# Fitting a minibinder to a BON domain-containing protein

The surface that this binder covers on its target, a BON domain-containing protein from Pseudomonadota, has several parts: the N-terminal segment with its acidic loop, a group of short strands, one face of a helix, and the C-terminal tail. The binder has 92 residues and meets this surface mainly through its first and third helices and several loops.

Target sequence: MIKPFQDDESATSIGDLSVENSTSAVVISGSLEVTRDKAGLKRARALKQFADAVVEQLEADGDLPDKVATAKAPVEEVDNPFR

Starting binder sequence: SSKEERERMERKAQKYLIRFMREQGLSLSSPDDMIRAIDLMYEEGILTLEMARALIGVVDSDDDFNMFALFSDEDKARIKEALEKYEAILAQ

Computed backbone of the complex, before any changes:
Amino acid sequence: MIKPFQDDESATSIGDLSVENSTSAVVISGSLEVTRDKAGLKRARALKQFADAVVEQLEADGDLPDKVATAKAPVEEVDNPFR
Amino acid sequence: SSKEERERMERKAQKYLIRFMREQGLSLSSPDDMIRAIDLMYEEGILTLEMARALIGVVDSDDDFNMFALFSDEDKARIKEALEKYEAILAQ
């Protein structure tokens, strides 16, 4: 399971929603269709479990600042880590 | 530390594939688009033996929260088969 804020390398997806981890922020991008069926329930449960993990990590931080200094990174090419 | 190294490679491969699919405009929830992405990475020389093995490890993982977790067993098998095809070619 992805561990929110514990590394700068992990990522996952929930349906078409992408999740990218970093030590200062978790970036969630895209969309998620939650249909009113069993498949939608699985997607909704995955979303809930991830959100709960994020909240747990933030609540565990005893020195959570009011703001983190962040700026959106410039557009950059993604390097293949296996080259 | 061998387990830790494998897990690091799996994380890196997963992140790359997600970003690659987003850049290509491919759907992360589509098994056909997933296979298309794997084919494209091979055709472009991006898919290395180590990356193919890492992605196979992610498909085979019992982690309920990796990028393949919500695919059916049938779709996971299709994705794995595509990766194993290239793994075999690249290992020669």
């Amino acid at each position: 399971m992805i561990k929110p804020f514990q590394d700068d390398e992990s990522a996952t997806s929930i349906g078409d929603l992408s999740v990218e981890n970093s030590t200062s922020a978790v970036v969630i991008s895209g969309s998620l269709e939650v249909t009113r069926d069993k498949a939608g329930l699985k997607r909704a449960r995955a979303l809930k479990q991830f959100a709960d993990a994020v909240v747990e990590q933030l609540e565990a931080d005893g020195d959570l600042p009011d703001k983190v200094a962040t700026a959106k990174a410039p557009v950059e090419e993604v390097d293949n880590p296996f080259r | 530390s061998s387990k830790e190294e494998r897990e690091r490679m799996e994380r890196k491969a997963q992140k790359y594939l997600i970003r690659f699919m987003r850049e290509q405009g491919l759907s992360l929830s589509s098994p056909d688009d997933m296979i298309r992405a794997i084919d494209l990475m091979y055709e472009e020389g991006i898919l290395t033996l180590e990356m193919a093995r890492a992605l196979i490890g992610v498909v085979d993982s019992d982690d309920d929260f990796n990028m393949f977790a919500l695919f059916s067993d049938e779709d996971k098998a299709r994705i794995k088969e595509a990766l194993e095809k290239y793994e075999a070619i690249l290992a020669q």

All structures and outcomes here come from computation, not measurement. Each step makes one or two changes to the best binder so far, called the current lead, and is judged against it.

## The first helix and the loop near the target's N-terminus

Step 1 makes the changes K12L and N66G, and this form is predicted to perform better against the target than the starting design. Binder K12 rests against target P81. Leucine keeps that contact and also reaches target E9, as does binder R8. Position 66 only grazes target T12 and S13, before and after. A nonpolar side chain plausibly suits the proline ring, but the two changes cannot be credited separately. Both are carried forward.

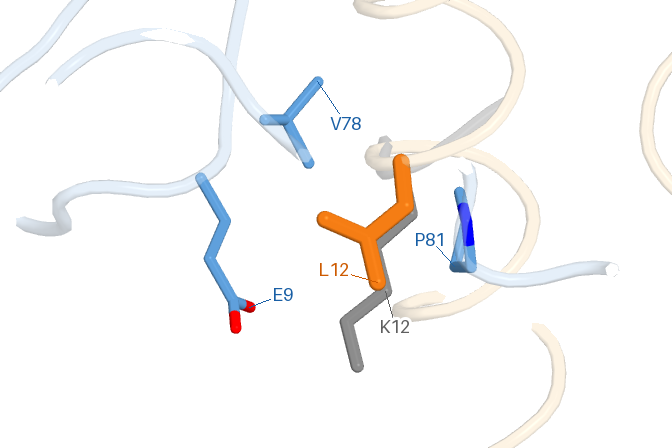
Binder change K12L beside target E9, V78 and P81, with the old side chain in gray, the new one in orange and target residues in blue. Here and below, any dashes link polar atoms that lie close in one sampled model; the description keeps to bonds found in a majority of the models.

Step 2 introduces F65L alone, and the variant is expected to bind far more avidly than the current lead. The binder's phenylalanine touches target M1, I2 and Q49 and makes a backbone hydrogen bond to target T12. Leucine retains all of these and adds target F50, while binder Q14 gains a hydrogen bond to target T12. The smaller, branched side chain seems to fit this largely nonpolar site better than a flat ring. L65 joins the lead.

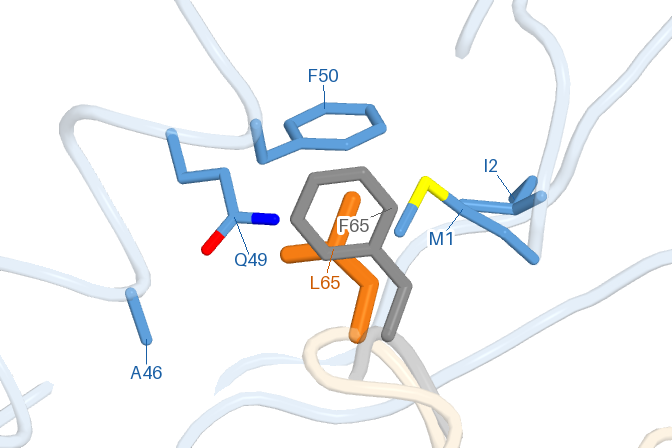
Binder change F65L among target M1, I2, A46, Q49 and F50.

## The loop over target D16 and the target's C-terminal tail

Step 3 pairs L28G with E50I, and the variant behaves in the model as a severely compromised binder. Binder L28 lies across target S13, D16 and S18. Glycine loses that packing, keeping only the backbone hydrogen bond to D16, and neighboring binder S29 loses its own backbone bond to that residue. Position 50 touches target F82 either way. A stripped, more flexible loop is a likely cause, although E50I may contribute. Neither change is kept.

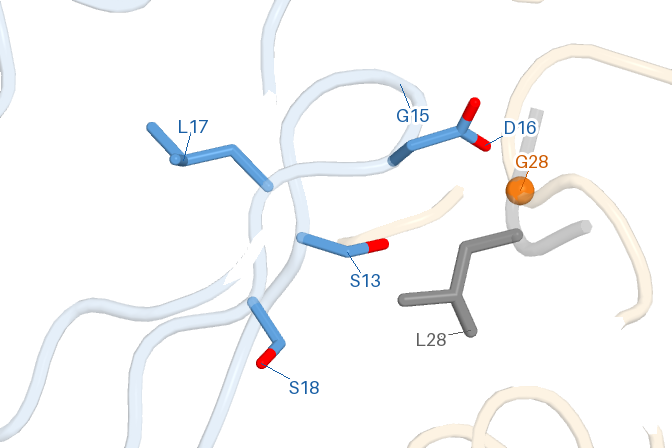
Binder change L28G near target S13, G15, D16, L17 and S18.

Step 4 combines Y16F and E50Q, giving a form predicted to perform on a par with the current lead. Binder Y16 contacts target N80, and phenylalanine spreads onto V78 and D79 as well. Binder Q50 meets target F82 just as glutamate does. Neither the tyrosine hydroxyl nor the glutamate charge appears essential here, and the wider contact brings no net gain. The lead is unchanged.

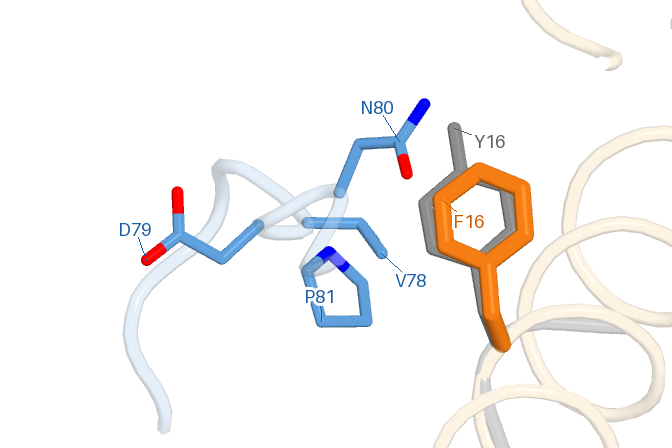
Binder change Y16F alongside target V78, D79, N80 and P81.

In step 5, the L28T and D64S variant is expected to bind about as well as the current lead. Binder T28 gives up packing against target D16 and S18, but retains S13 and the backbone bond to D16, and adds a hydrogen bond to the backbone of target G15. Binder S64 hydrogen-bonds to target Q49, which aspartate scarcely reaches. The new polar contacts may offset the lost packing. The pair is not adopted.

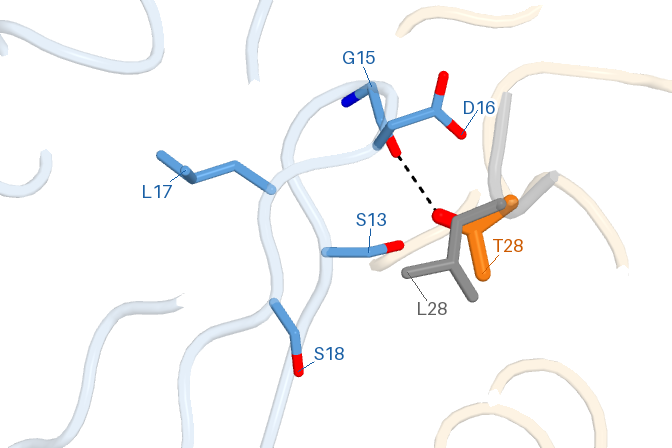
Binder change L28T near target S13, G15, D16, L17 and S18.

Step 6 tests K15G with D64G, and the variant is modelled as a greatly weakened binder. It cannot be placed on the target with confidence, so its contacts are unknown. In the lead, binder K15 hydrogen-bonds to the backbone of target D8 and lies against E9 and A11, whereas binder D64 makes little contact. Glycine removes a positive charge beside an acidic loop and may also destabilize the first helix, though a looser loop at 64 could matter too. Both changes are dropped.

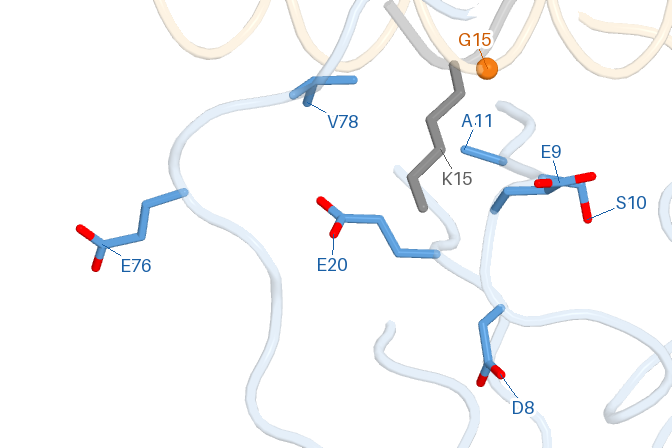
Binder change K15G with target D8, E9, S10, A11, E20, E76 and V78.

Step 7 brings in L28R and D63W, and this form is predicted to perform far worse than the current lead. Binder R28 adds hydrogen bonds to target S13, S18 and the D16 backbone, but binder S29 loses its backbone bond to target D16 and its contact with G15. Binder W63 still touches target M1 but lacks the aspartate's hydrogen bond to its backbone. New hydrogen bonds evidently need not pay for disturbed ones, and either bulky residue could be responsible. The lead stands.

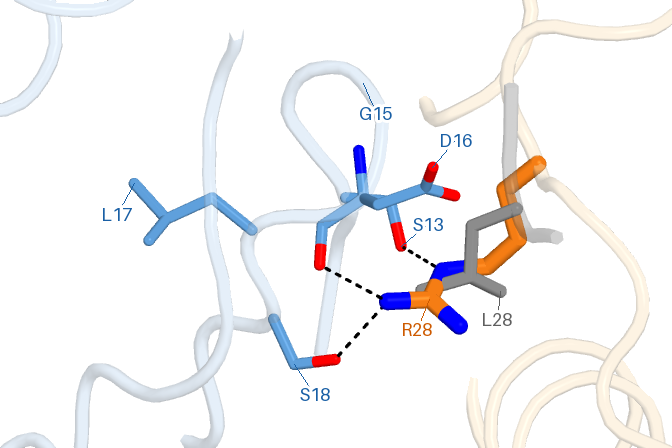
Binder change L28R near target S13, G15, D16, L17 and S18.

Step 8 pairs A13L with D64Q, and the variant is likely to bind far less avidly than the current lead, by prediction. Binder position 13 contacts target F82 as either residue, and binder Q64 hydrogen-bonds to target Q49, as serine does in step 5. Elsewhere, binder R11 gains a salt bridge to target D7, but binder Q14 loses its bonds to target A11 and T12. The larger leucine may nudge the first helix out of position, although its effect is not isolated. Both changes are discarded.

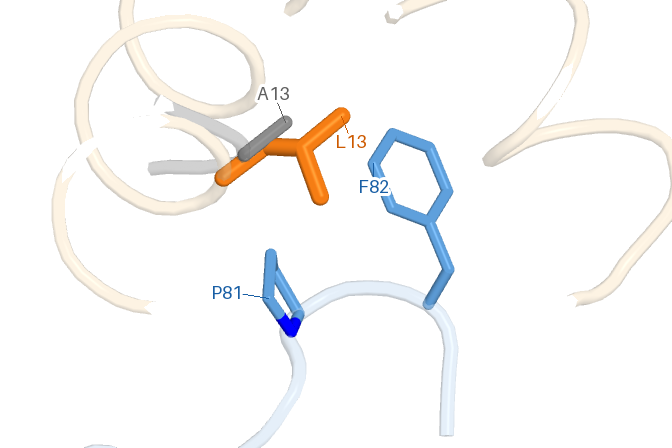
Binder change A13L next to target P81 and F82.

## The first helix along the target's acidic loop and strands

Step 9 makes R11W and L65R, and the variant behaves in the model as a badly compromised binder. Binder W11 trades a salt bridge with target E9 for contact with M1, I2, S10 and A11. Binder R65 keeps target M1 and the backbone bond to T12 but loses I2, Q49 and F50. The pair thus removes a charge from an acidic neighborhood and puts one at a largely nonpolar site, and either could be costly. Neither is retained.

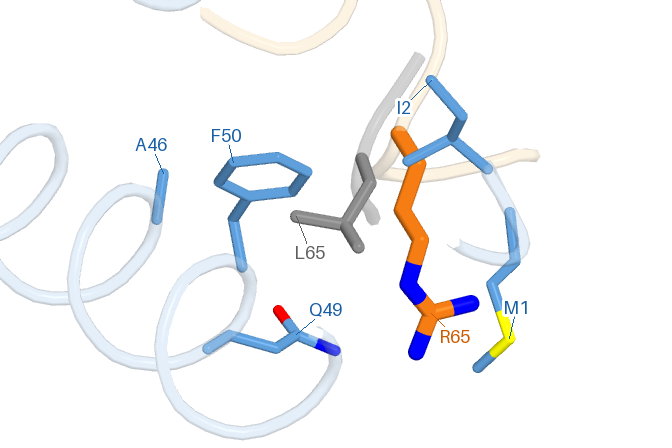
Binder change L65R among target M1, I2, A46, Q49 and F50.

Step 10 combines R11E and T48I, a form predicted to perform much worse than the current lead. The salt bridge from binder position 11 to target E9 gives way to a negative charge close to both D7 and E9. Binder I48 has no consistent contact with the target, and target F82 loses its packing from binder positions 48 and 54. Charge repulsion is a natural explanation, possibly compounded by the looser hold on the tail. The lead stays as it is.

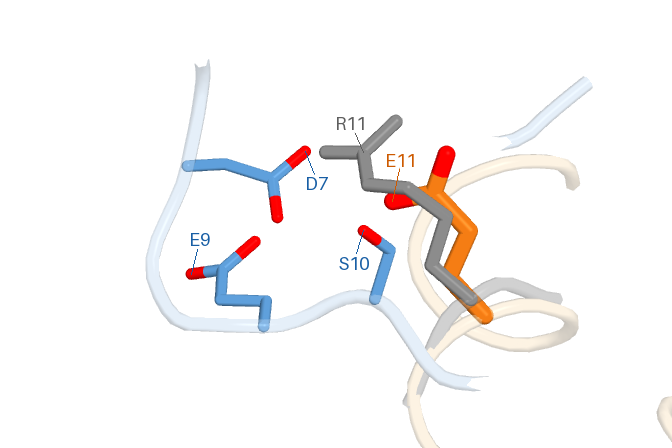
Binder change R11E facing target D7, E9 and S10.

In step 11, the R22K and T48P variant is expected to bind more avidly than the current lead. Binder K22 preserves the arginine's hydrogen bond to target S18, packs against that serine, and adds a bond to target S29. Binder P48 maintains contact with target F82, although binder E50 and A54 lose theirs and binder I46 loses its backbone bond to target N80. Lysine may fit the two serines better, and proline may stiffen its loop, but their contributions cannot be separated. Both enter the lead.

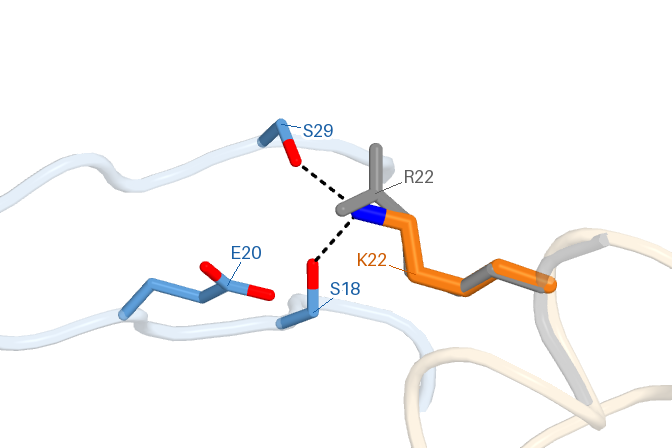
Binder change R22K beside target S18, E20 and S29.

Step 12 tests R11H with L28A, and the variant is modelled as a severely compromised binder. Binder H11, probably uncharged, still touches target S10 but forms no salt bridge with E9. Binder A28, like glycine earlier, keeps only its backbone bond to target D16. Binder Q14 also loses its bonds to target A11 and T12. The result fits a need for both charge at 11 and side-chain contact at 28, without showing which matters more. The changes are set aside.

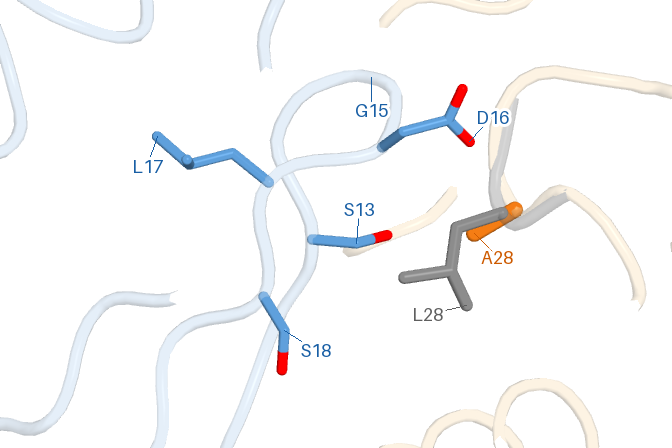
Binder change L28A near target S13, G15, D16, L17 and S18.

## Around the target's N-terminal segment and helix

Step 13 introduces Q14K and L65M, and this form is predicted to perform worse than the current lead. Binder K14 still hydrogen-bonds to target T12, but not to the A11 backbone. Binder M65 leaves target M1, I2 and F50 and lies against R45, A46 and Q49. The backbone bonds from binder positions 65 and 67 to target T12 both disappear. The loop seems to slide toward the target helix, suggesting that nonpolar character alone may not hold it in place. Neither change is adopted.

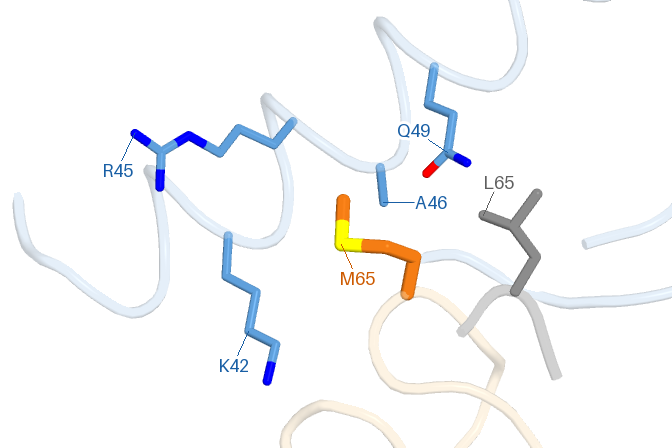
Binder change L65M with target K42, R45, A46 and Q49, the old binder laid onto the new pose.

Step 14 pairs D63S with M67Q, and the variant is expected to bind far less avidly than the current lead. Binder S63 keeps the aspartate's contacts with target M1, and binder Q67 keeps the backbone bond to target T12. Binder Q14 loses its bonds to target A11 and T12, but the contacts at the changed positions do not explain so large a drop. The lead is unchanged.

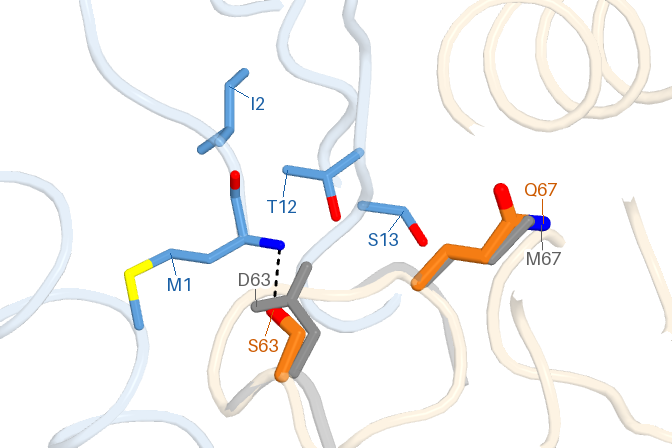
Binder changes D63S and M67Q with target M1, I2, T12 and S13.

Step 15 makes the single change R8F, and the variant behaves in the model as a compromised binder. Both side chains lie against target E9, but only arginine forms a salt bridge with it. With no second change involved, this is the clearest evidence that the acidic loop favors a positive partner over an aromatic one. Binder R8 stays.

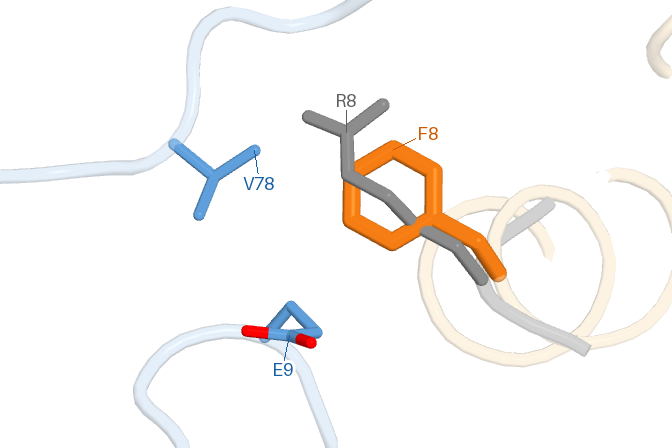
Binder change R8F beside target E9 and V78.

Step 16 makes L28Y alone, and this form is predicted to perform on a par with the current lead. Binder Y28 retains all of leucine's contacts and adds target L17, while binder K22 loses its contacts with target S18. The site therefore has room for a ring, with the gain perhaps canceled by the neighboring loss. Leucine remains.

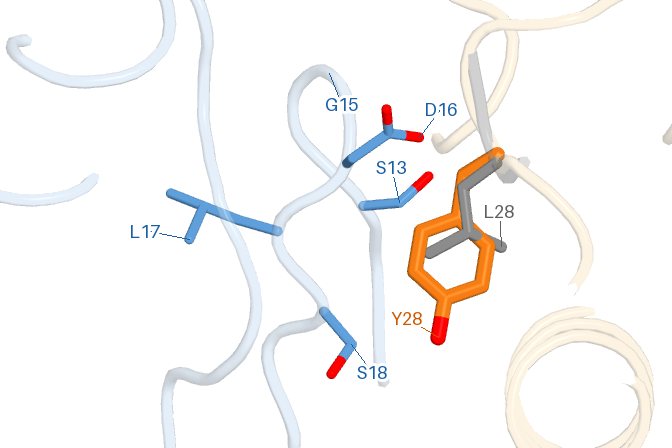
Binder change L28Y near target S13, G15, D16, L17 and S18.

Step 17 combines I18G and E50V, and the variant is expected to bind far less avidly than the current lead. No reliable bound arrangement emerges. In the lead, binder I18 packs against target A11 and T12, while binder E50 only brushes target F82. Losing the isoleucine and putting glycine in a helix is the likelier cause, though valine at 50 is not cleared. Both changes are rejected.

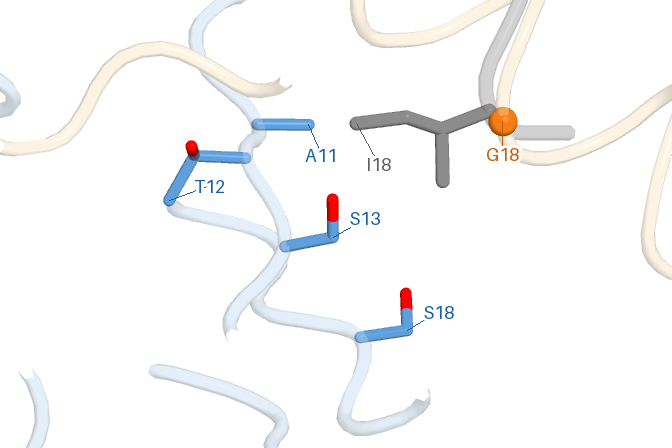
Binder change I18G with target A11, T12, S13 and S18.

## The whole interface

The best design is the lead from step 11, carrying K12L, R22K, T48P, F65L and N66G. It is predicted to bind far better than the starting design, and its interface is modelled with confidence.

Final binder sequence: SSKEERERMERLAQKYLIRFMKEQGLSLSSPDDMIRAIDLMYEEGILPLEMARALIGVVDSDDDLGMFALFSDEDKARIKEALEKYEAILAQ

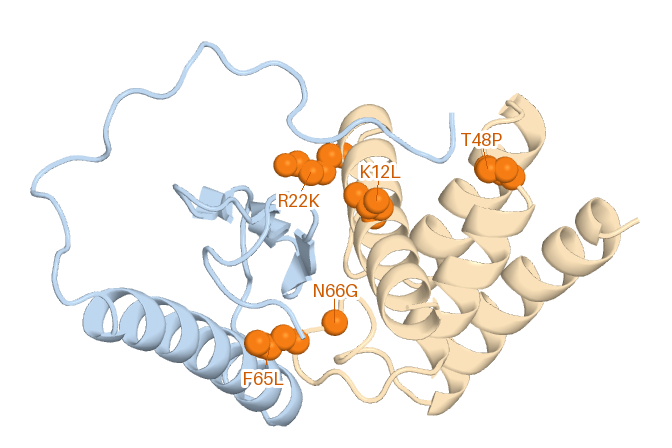
The final complex, with the target in pale blue, the binder in pale orange and side chains that differ from the start as orange spheres.

The predictions favor a positively charged first helix facing the target's acidic residues: binder R8 and R11 pair with target E9, K15 with E77, and R19 with E20, E76 and E77. Along the target's strands, the favored design has binder Q14 and I18 at target A11 and T12, and binder K22 at target S18 and S29. Binder position 65 does best as leucine, nestled among target M1, I2, Q49 and F50, with backbone bonds from binder 65 and 67 to target T12.

Binder position 28 appears to need an uncharged side chain large enough to reach target S13. Leucine, tyrosine and, in a paired change, threonine all serve. The target's P81 and F82 are covered by nonpolar binder residues M9, L12, A13, P48 and M51.

The predictions argue against removing or reversing positive charge near target E9, putting glycine at binder 15 or 18, using glycine, alanine or arginine at 28, enlarging A13, and replacing L65, D63 or M67. Most of these warnings come from paired changes, so the best-supported individual preferences are leucine over phenylalanine at 65 and arginine over phenylalanine at 8.